Biochemist: The target is a DUF6884 domain-containing protein from Streptomyces: MSLFDVPAPTRTPRGPVVVIPCSGRKLDRPAEAGKIYTGPLHTHARRTADALTARGGTVLVLSALHGLLPLKKVIEPYDHTWKDPGSITTEELRDQASQMGLIGADVVLLTPGAYTRRALAVWSHAHTPLAHLGIGAQRGRLTALRTRPEEYSPAA

The starting minibinder is: QDDDDDEALTEEELAWLHRLYRNNVLYAPLRPEYGPHRIVLSEDDLRRVRRLYRRMKRNGFSRRKRYLVRWYERLVRIQKERLRRRRQ

Structure prediction before any mutation:
């Protein structure tokens, strides 16, 4: 029996994983994670994430309450910050990434500091292009990344 | 004492409710191939959820925590759907 006779498993995409922050501002009704957040940093990060994944990959929202959210997951609006009880732990985040098959993924973090610190506990080698930037500079950096997305696409 | 009555739930109780919601509403059907049957609420979990909900309702809700009502309703709906399917 040759190698060509063995059925190949269904391929799971392995392109870059781009993580964006949630926002405090949300729609007032249940919606997909990719639509429910309306804050400006989220919106700018989403545009850049779409550019970075144009040739394949995955965009995830990182929520202090819910952890890693695929864009199509429907969620309820909520009010929660990292200071609130019940915030996701780094151990729980690692479990989520493991369940998604993403532990070894090539990751880009388009997130502010508190989100980045927690995501780095899961993906210690993630690209952190917004590190050490204030809010205004983060938006400028997101724009620059969007215009040159191949510069920050992680290698497979 | 302030007027934010979500303090009627302890930090442990709130964290437990958040974990229950995550595990049973958000992550149970990550992919269509997993289906709605993978994770179900135990009767003990439902009894605790119901107790916490009645306590929140009795003590009033903080506006910042009103989403907990929606979580309770969603958890109850999932369990009712599970029971209906088992009768079929």
């Amino acid at each position: 029996m040759s190698l060509f006779d063995v059925p190949a498993p269904t391929r799971t995409p392995r392109g870059p994983v781009v993580v964006i922050p949630c926002s405090g501002r949300k729609l007032d009704r249940p919606a997909e994670a990719g639509k429910i957040y309306t804050g400006p940093l989220h919106t700018h990060a989403r545009r850049t994430a779409d550019a970075l994944t144009a040739r394949g990959g995955t965009v995830l929202v990182l929520s202090a309450l819910h952890g890693l959210l695929p864009l199509k997951k429907v969620i309820e609006p909520y009010d929660h910050t990292w200071k609130d009880p019940g915030s996701i732990t780094t151990e729980e985040l690692r479990d989520q990434a493991s369940q998604m098959g993403l532990i070894g993924a090539d990751v880009v973090l388009l997130t502010p500091g508190a989100y980045t610190r927690r995501a780095l506990a899961v993906w210690s080698h993630a690209h952190t292009p917004l590190a050490h930037l204030g809010i205004g500079a983060q938006r400028g950096r997101l724009t620059a990344l969007r215009t040159r997305p191949e510069e920050y696409s992680p290698a497979a | 004492q302030d007027d934010d009555d979500d303090e009627a739930l302890t930090e442990e109780e709130l964290a437990w409710l958040h974990r229950l919601y995550r595990n049973n509403v958000l992550y149970a059907p990550l992919r269509p191939e997993y289906g709605p049957h993978r994770i179900v609420l135990s009767e003990d979990d439902l009894r605790r959820v119901r107790r916490l909900y009645r306590r929140m309702k009795r003590n009033g809700f903080s506006r910042r925590k009103r989403y907990l009502v929606r979580w309770y309703e969603r958890l109850v709906r999932i369990q009712k759907e599970r029971l209906r399917r088992r009768r079929q």

Structural biologist: Every structure and outcome here is computed rather than measured, so real binding may differ.

Biochemist: The first trial is G35R, in a binder loop. The starting design has no reliable placement on the target, so the glycine has no known contacts. What's G35R likely to do to binding?

Structural biologist: Likely enhance it, and this becomes the baseline. R35 makes no lasting contact with the target, so the gain may be indirect, perhaps from restricting a flexible loop.

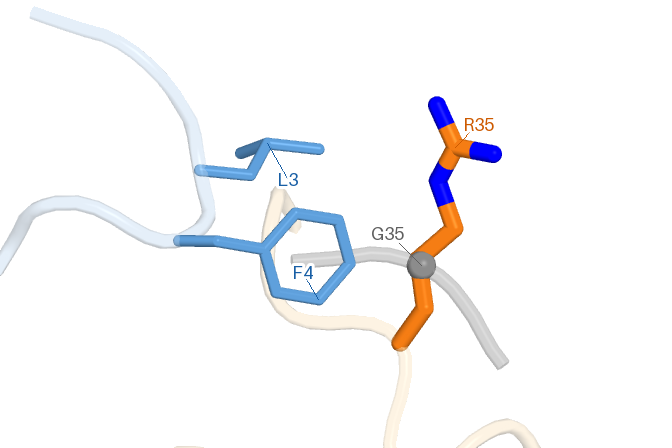
G35R near target L3 and F4, with the old binder overlaid on the new pose; close-ups show old side chains gray, new ones orange and target residues blue. Dashes in these pictures mark polar contacts in a single prediction; the text follows the consensus of the predictions, so the two can differ.

Biochemist: In the binder's first helix, E11 rests on target P85, while Y27 hydrogen-bonds to target H66 and touches K73. Loop residue E33 has no stable partner. Can I order E11D/Y27F/E33Q without worrying about losing binding?

Structural biologist: Yes, predicted binding holds about steady, and the baseline stays. D11 still meets target P85 and Q33 remains free. The pose shifts, and F27, lacking the hydroxyl, only grazes target Q99. The tyrosine's hydrogen bond seems dispensable.

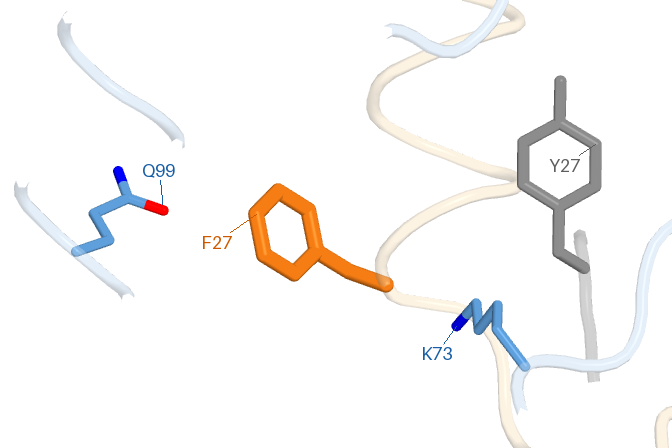
Y27F with target K73 and Q99, the old binder overlaid on the new pose.

Biochemist: Binder L14, in the first helix, also lies against target P85. Choose one label for L14F: beneficial, detrimental, or neutral.

Structural biologist: Detrimental, by prediction, so we keep leucine. The binder no longer docks convincingly. A rigid aromatic ring may fit poorly against that proline.

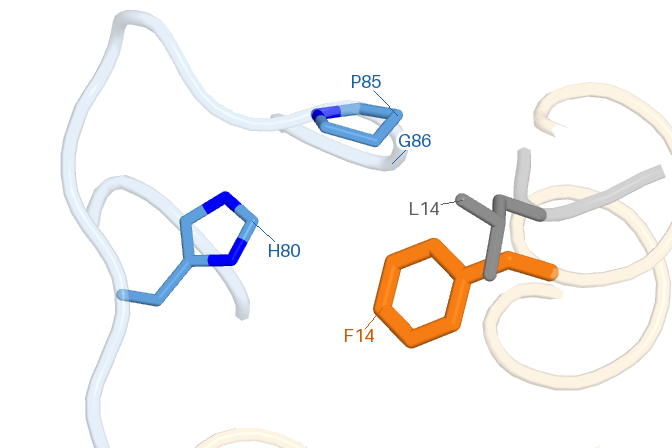
L14F beside target H80, P85 and G86.

Biochemist: Binder R22, in the first helix, hydrogen-bonds to the target backbone at L65 and G86, touches H66 and I88, and forms a salt bridge with E92. In the following binder loop, A28 is free and L30 touches target K73. Is R22S/A28S/L30V an upgrade over the baseline?

Structural biologist: Yes, it's a predicted upgrade, and all three carry forward. The pose shifts. S22 sits against target L65, bonding to its backbone and to H66. S28 brushes target V74, V30 is free, and binder H18 leaves target L65 and G86. Meanwhile binder R19 takes over the backbone bonds to target L65 and G86. Serine may make room for that arginine, though this trial can't separate the mutations.

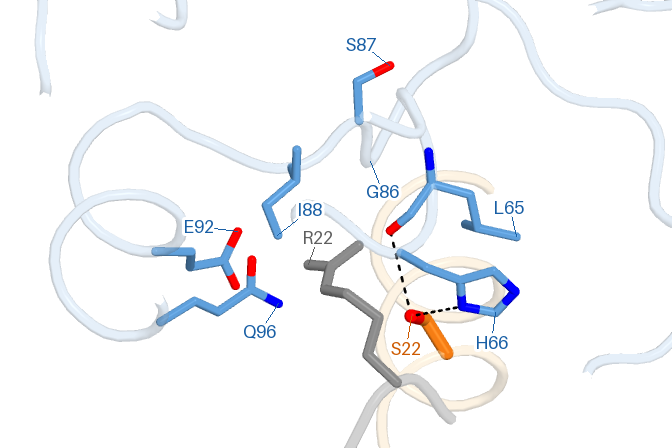
R22S among target L65, H66, G86, I88 and E92.

Biochemist: Binder R19 now holds that backbone and pairs with target E92, while L26, further along the helix, grazes target K73. If R19E/L26E were made, would it lose grip?

Structural biologist: Yes, its predicted grip loosens greatly, with no dependable docking, so it's dropped. Glutamate at 19 can't donate those hydrogen bonds and would probably repel target E92. L26E may contribute too.

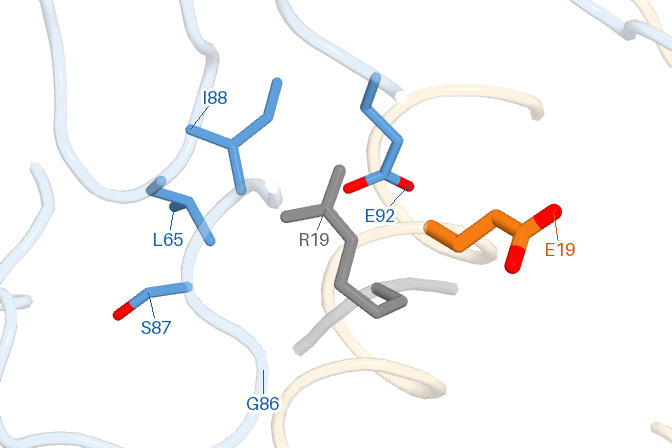
R19E overlaid on the earlier pose, with target L65, G86 and E92.

Biochemist: Binder E11 touches target P85. In the binder's third helix, Y67 lies against target Y78 and D79, and R74 forms a salt bridge with target E76. In the model, does E11M/Y67F/R74V tighten or loosen the complex?

Structural biologist: It loosens the modelled complex drastically, leaving no trustworthy placement, and the baseline stands. Valine can't keep the salt bridge and phenylalanine lacks tyrosine's hydroxyl, but any of the three could be responsible.

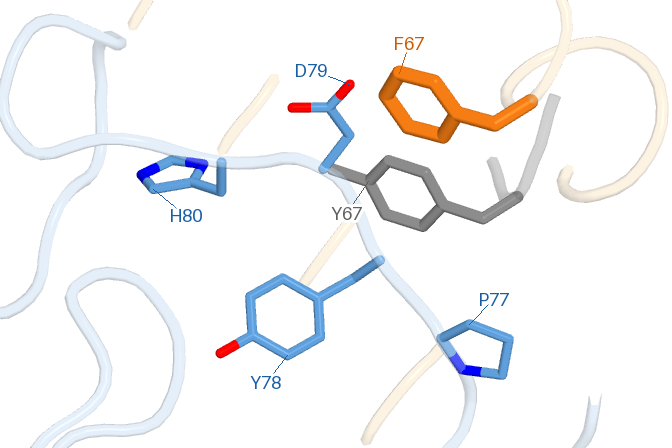
Y67F overlaid on the earlier pose, with target Y78 and D79.

Biochemist: Binder Y27, late in the first helix, currently touches target P30, V74 and E76. I39, in a binder loop, has no steady partner. What's Y27N/I39L likely to do to binding?

Structural biologist: Likely enhance it greatly, and it becomes the baseline. Neither new residue holds the target, but binder V25 now settles against target H66 and I75, and binder L26 against H66. Removing the bulky ring may let those hydrophobic neighbors seat, although I39L's share is unknown.

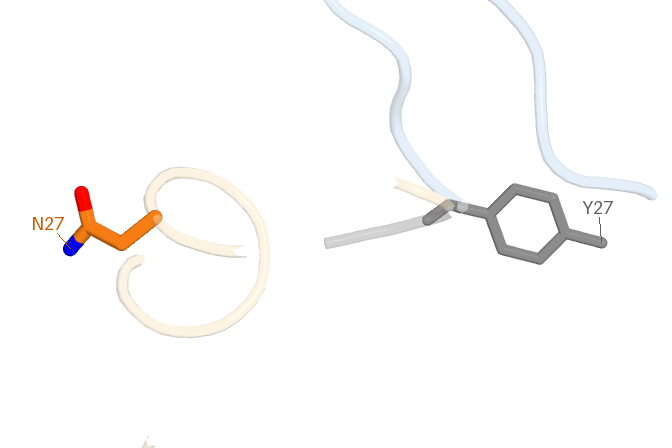
Y27N, with the old binder overlaid on the new pose and no target residue close enough to draw.

Biochemist: In the first helix, binder A15 touches target P85. Binder R19 keeps its backbone bonds and its salt bridge to target E92, and lies along G86 and I88. Can I order A15E/R19L without worrying about losing binding?

Structural biologist: No, binding likely drops sharply, so we pass. The model can't place this variant with confidence. Leucine offers neither arginine's hydrogen bonds nor its charge, and glutamate may crowd the proline.

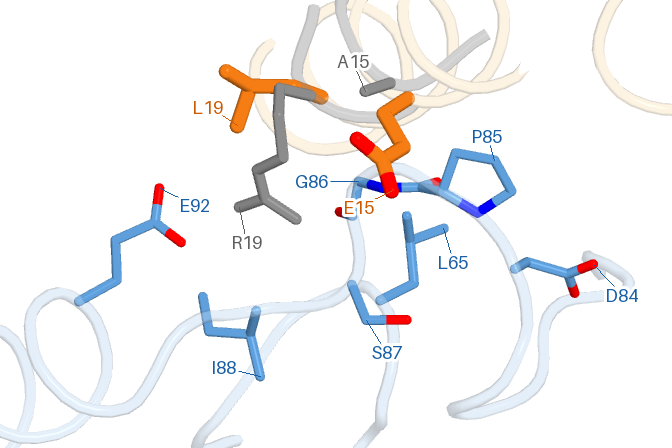
A15E/R19L overlaid on the earlier pose, with target L65, P85, G86 and E92.

Biochemist: Binder L26 leans on target H66, and its backbone hydrogen-bonds to target K73. Is L26A beneficial, detrimental, or neutral?

Structural biologist: Strongly detrimental in the prediction, with no settled binding mode, so leucine stays. Alanine could still make the backbone bond, which suggests that leucine's hydrophobic bulk against target H66 is what matters.

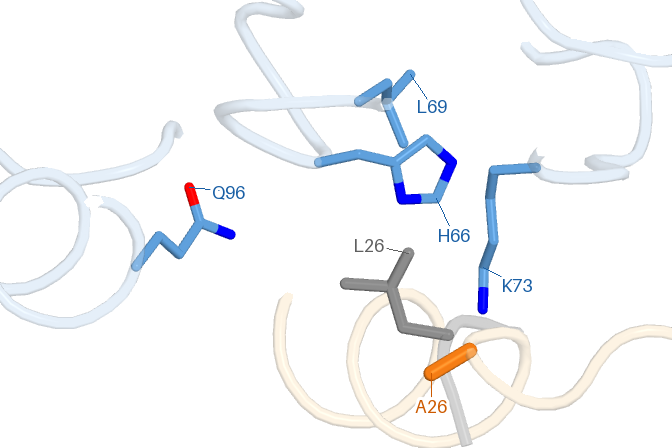
L26A near target H66, L69 and K73.

Biochemist: Binder A15 sits against target P85, and binder Y67 against target Y78 and D79. Is A15Y/Y67I an upgrade over the baseline?

Structural biologist: No, it's a large predicted downgrade and isn't kept. Docking becomes uncertain. Tyrosine may be too big for alanine's spot, and branched isoleucine may poorly replace a flat ring; either could explain it.

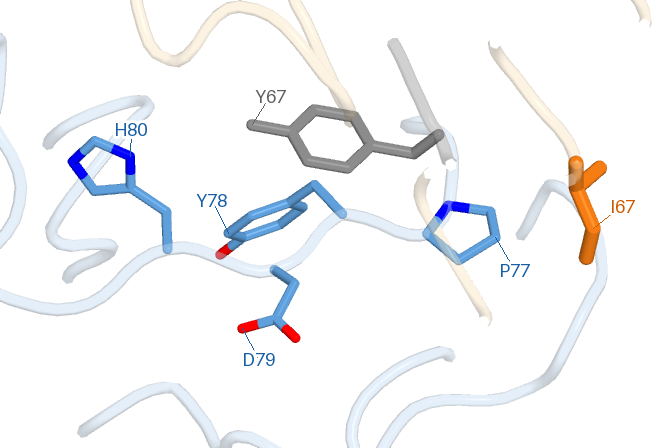
Y67I overlaid on the earlier pose, with target Y78 and D79.

Biochemist: Binder S22 touches target L65 and hydrogen-bonds to H66. The binder's N-terminal Q1 and loop residue R31 have no lasting contacts. Would Q1D/S22R/R31P lose grip?

Structural biologist: Yes, its predicted grip is much looser, so the baseline holds. D1 and P31 stay free. R22 reclaims the target backbone at L65 and G86, touches H66 and I88, and pairs with E92. Binder H18 returns to target L65 and G86, but binder R19 loses its backbone bonds and binder A15 leaves target P85. The arginines appear to compete for one site.

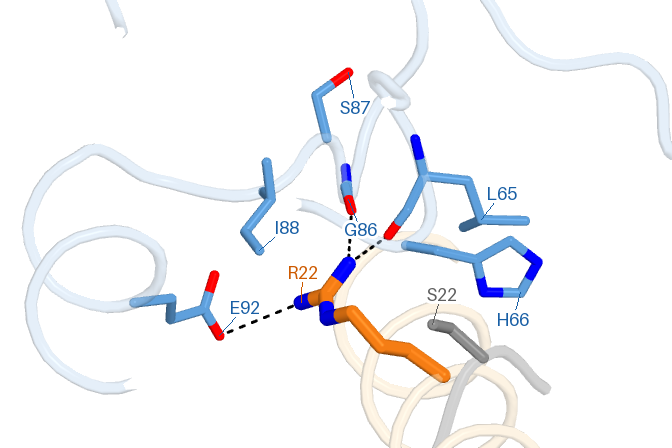
S22R among target L65, H66, G86, I88 and E92.

Biochemist: Binder E11 touches target P85, binder V25 touches target H66 and I75, and binder L26 meets target H66 and K73. Does E11L/V25Y/L26D tighten or loosen the modelled complex?

Structural biologist: It loosens it considerably, and we set it aside. L11 only skims target P85, Y25 adds target V74 to valine's contacts, and D26 forms a salt bridge with target K73 but leaves H66. Given L26A, losing leucine is a plausible cause that the new charge pair doesn't offset, though the other mutations may matter.

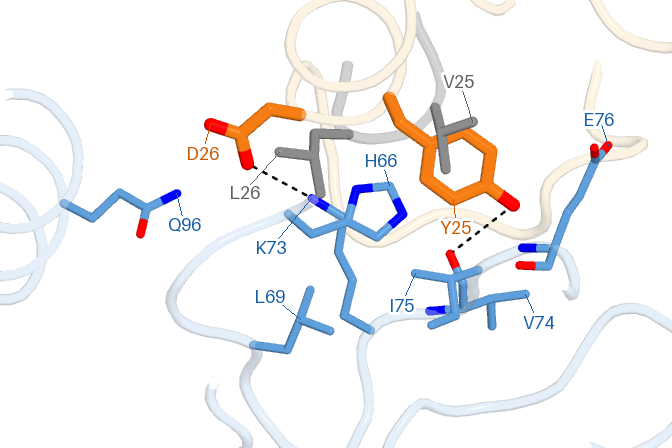
V25Y/L26D with target H66, K73, V74 and I75.

Biochemist: What's S22R alone likely to do, replacing the serine that meets target L65 and H66?

Structural biologist: Likely diminish binding greatly, so serine stays. R22 again takes the target's L65 and G86 backbone and pairs with E92. Binder H18 gains target G86, while binder R19 loses its backbone bonds. This mutation suffices for the drop, even though R22 itself looks well connected. The site seems better served by an arginine reaching from position 19.

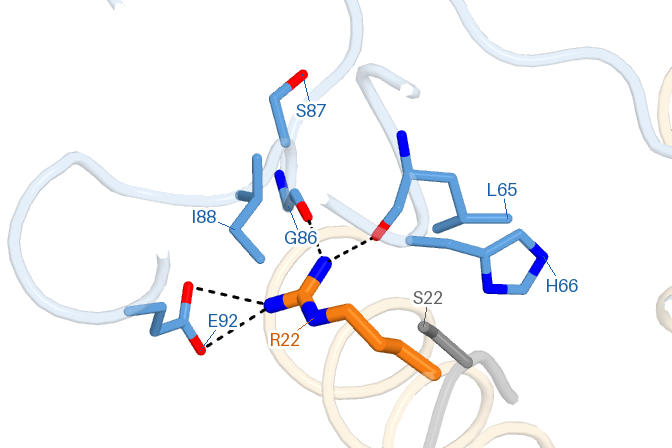
S22R with target L65, H66, G86 and E92.

Biochemist: Besides S22 at target L65 and H66, the binder has loop residue S28 brushing target K73. Can I order S22R/S28Y without worrying about losing binding?

Structural biologist: No, predicted binding falls steeply, and the baseline is unchanged. The pose shifts, Y28 finds no stable partner, and R22 again displaces binder R19 from the target backbone. The tyrosine doesn't appear to compensate.

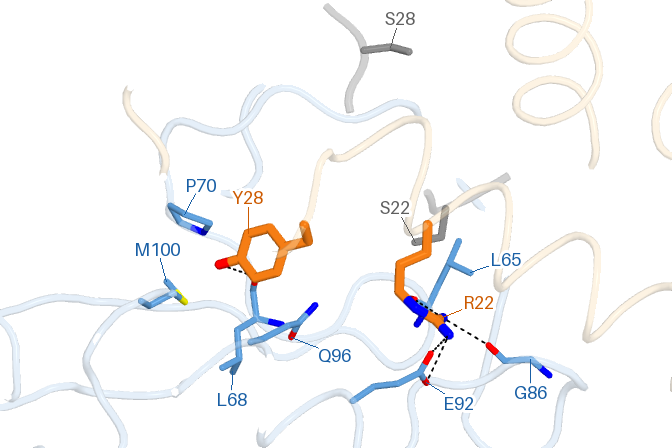
S22R/S28Y with target L65, G86, E92 and Q96.

Biochemist: Take R31P alone, at a binder loop position with no steady contact. Beneficial, detrimental, or neutral?

Structural biologist: Neutral, as predicted binding goes, so it isn't adopted. P31 rests on target V74 to no evident benefit. The loop seems to tolerate proline, which fits S22R driving the loss when they were combined.

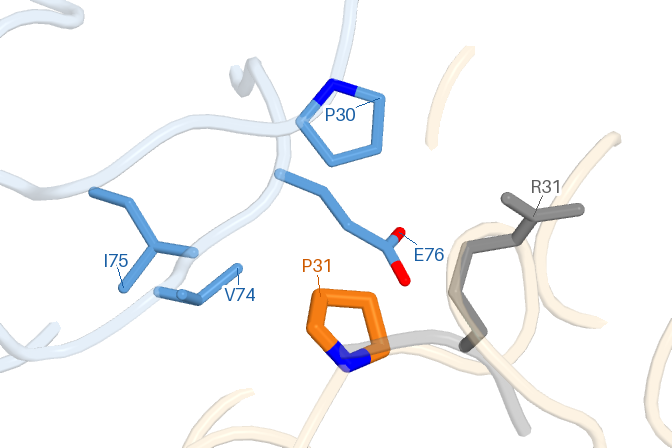
R31P near target P30, V74, I75 and E76.

Biochemist: D5, in the binder's acidic N-terminal stretch, has no lasting target contact. Is D5E an upgrade?

Structural biologist: No, it's a sideways move in the prediction, and D5 stays. E5 is equally unengaged, so a slightly longer acid probably has nothing to gain.

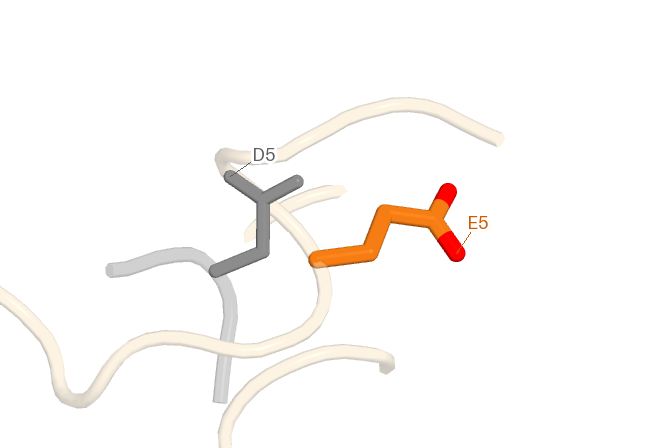
D5E, with no target residue close enough to draw.

Biochemist: Binder E11 touches target P85, and binder R31 is free. Would E11A/R31P lose grip?

Structural biologist: No, its expected grip stays about the same, and so does the baseline. A11 still touches target P85, while P31 has no steady contact this time. Glutamate's charge and length seem unnecessary here.

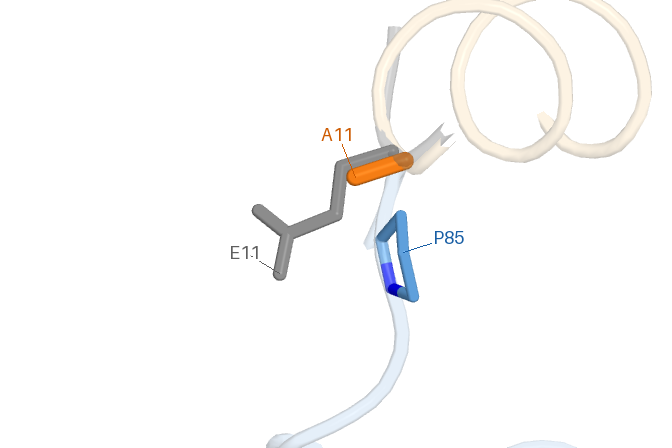
E11A beside target P85.

Biochemist: Binder loop residue V30 grazes target V74. In the binder's third helix, R64 forms salt bridges with target D79 and D84, and R74 with target E76. Does V30Y/R64E/R74S tighten or loosen the modelled complex?

Structural biologist: It loosens it severely, leaving no credible docking, and is not kept. E64 would put a negative charge beside the target's aspartates, and S74 can't form a salt bridge. Lost charge pairing is a likely reason, though V30Y isn't cleared.

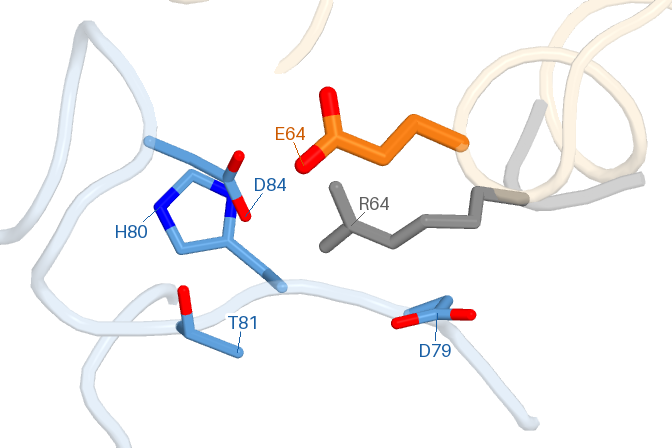
R64E overlaid on the earlier pose, with target D79, H80, T81 and D84.

Biochemist: Which design comes out best overall?

Structural biologist: The one carrying R22S/Y27N/A28S/L30V/G35R/I39L. It has a confidently modelled interface and is predicted to bind far better than the start. Its sequence is: QDDDDDEALTEEELAWLHRLYSNNVLNSPVRPEYRPHRLVLSEDDLRRVRRLYRRMKRNGFSRRKRYLVRWYERLVRIQKERLRRRRQ

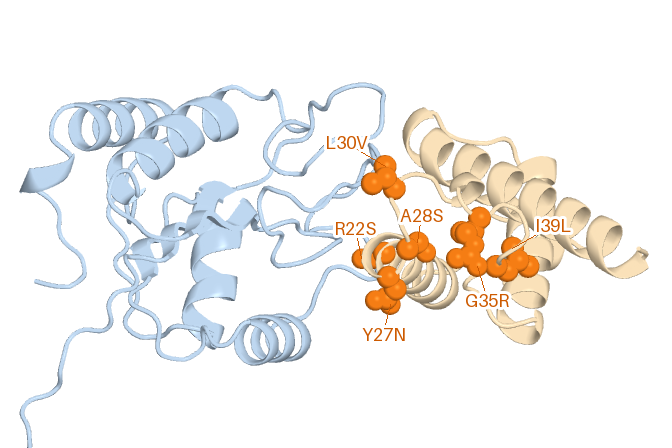
The final complex, with the target pale blue, the binder pale orange and side chains that differ from the start as orange spheres.

Biochemist: So what does this target want from a binder?

Structural biologist: The predictions favor a first helix that covers target P85 with binder L14 and A15, with position 11 more forgiving. Binder H18 bonds to that proline's backbone and touches target H80, while binder Y21 touches target L65 and bonds to E76. An arginine at binder position 19 reaches the target's L65 and G86 backbone and E92, with a small serine at 22 leaving it room and bonding to target H66. Hydrophobic binder V25 and L26 cover that histidine.

From the third helix, the model favors binder R64 and R74 facing target D79, D84 and E76, and binder Y67 against target Y78 and D79, though these were only changed in combinations.

The clearest things to avoid, by prediction, are phenylalanine at binder position 14, a competing arginine at 22 and trimming L26 to alanine. Combinations that remove R19, enlarge A15 or put an acid at 26 or 64 also fare badly in the model.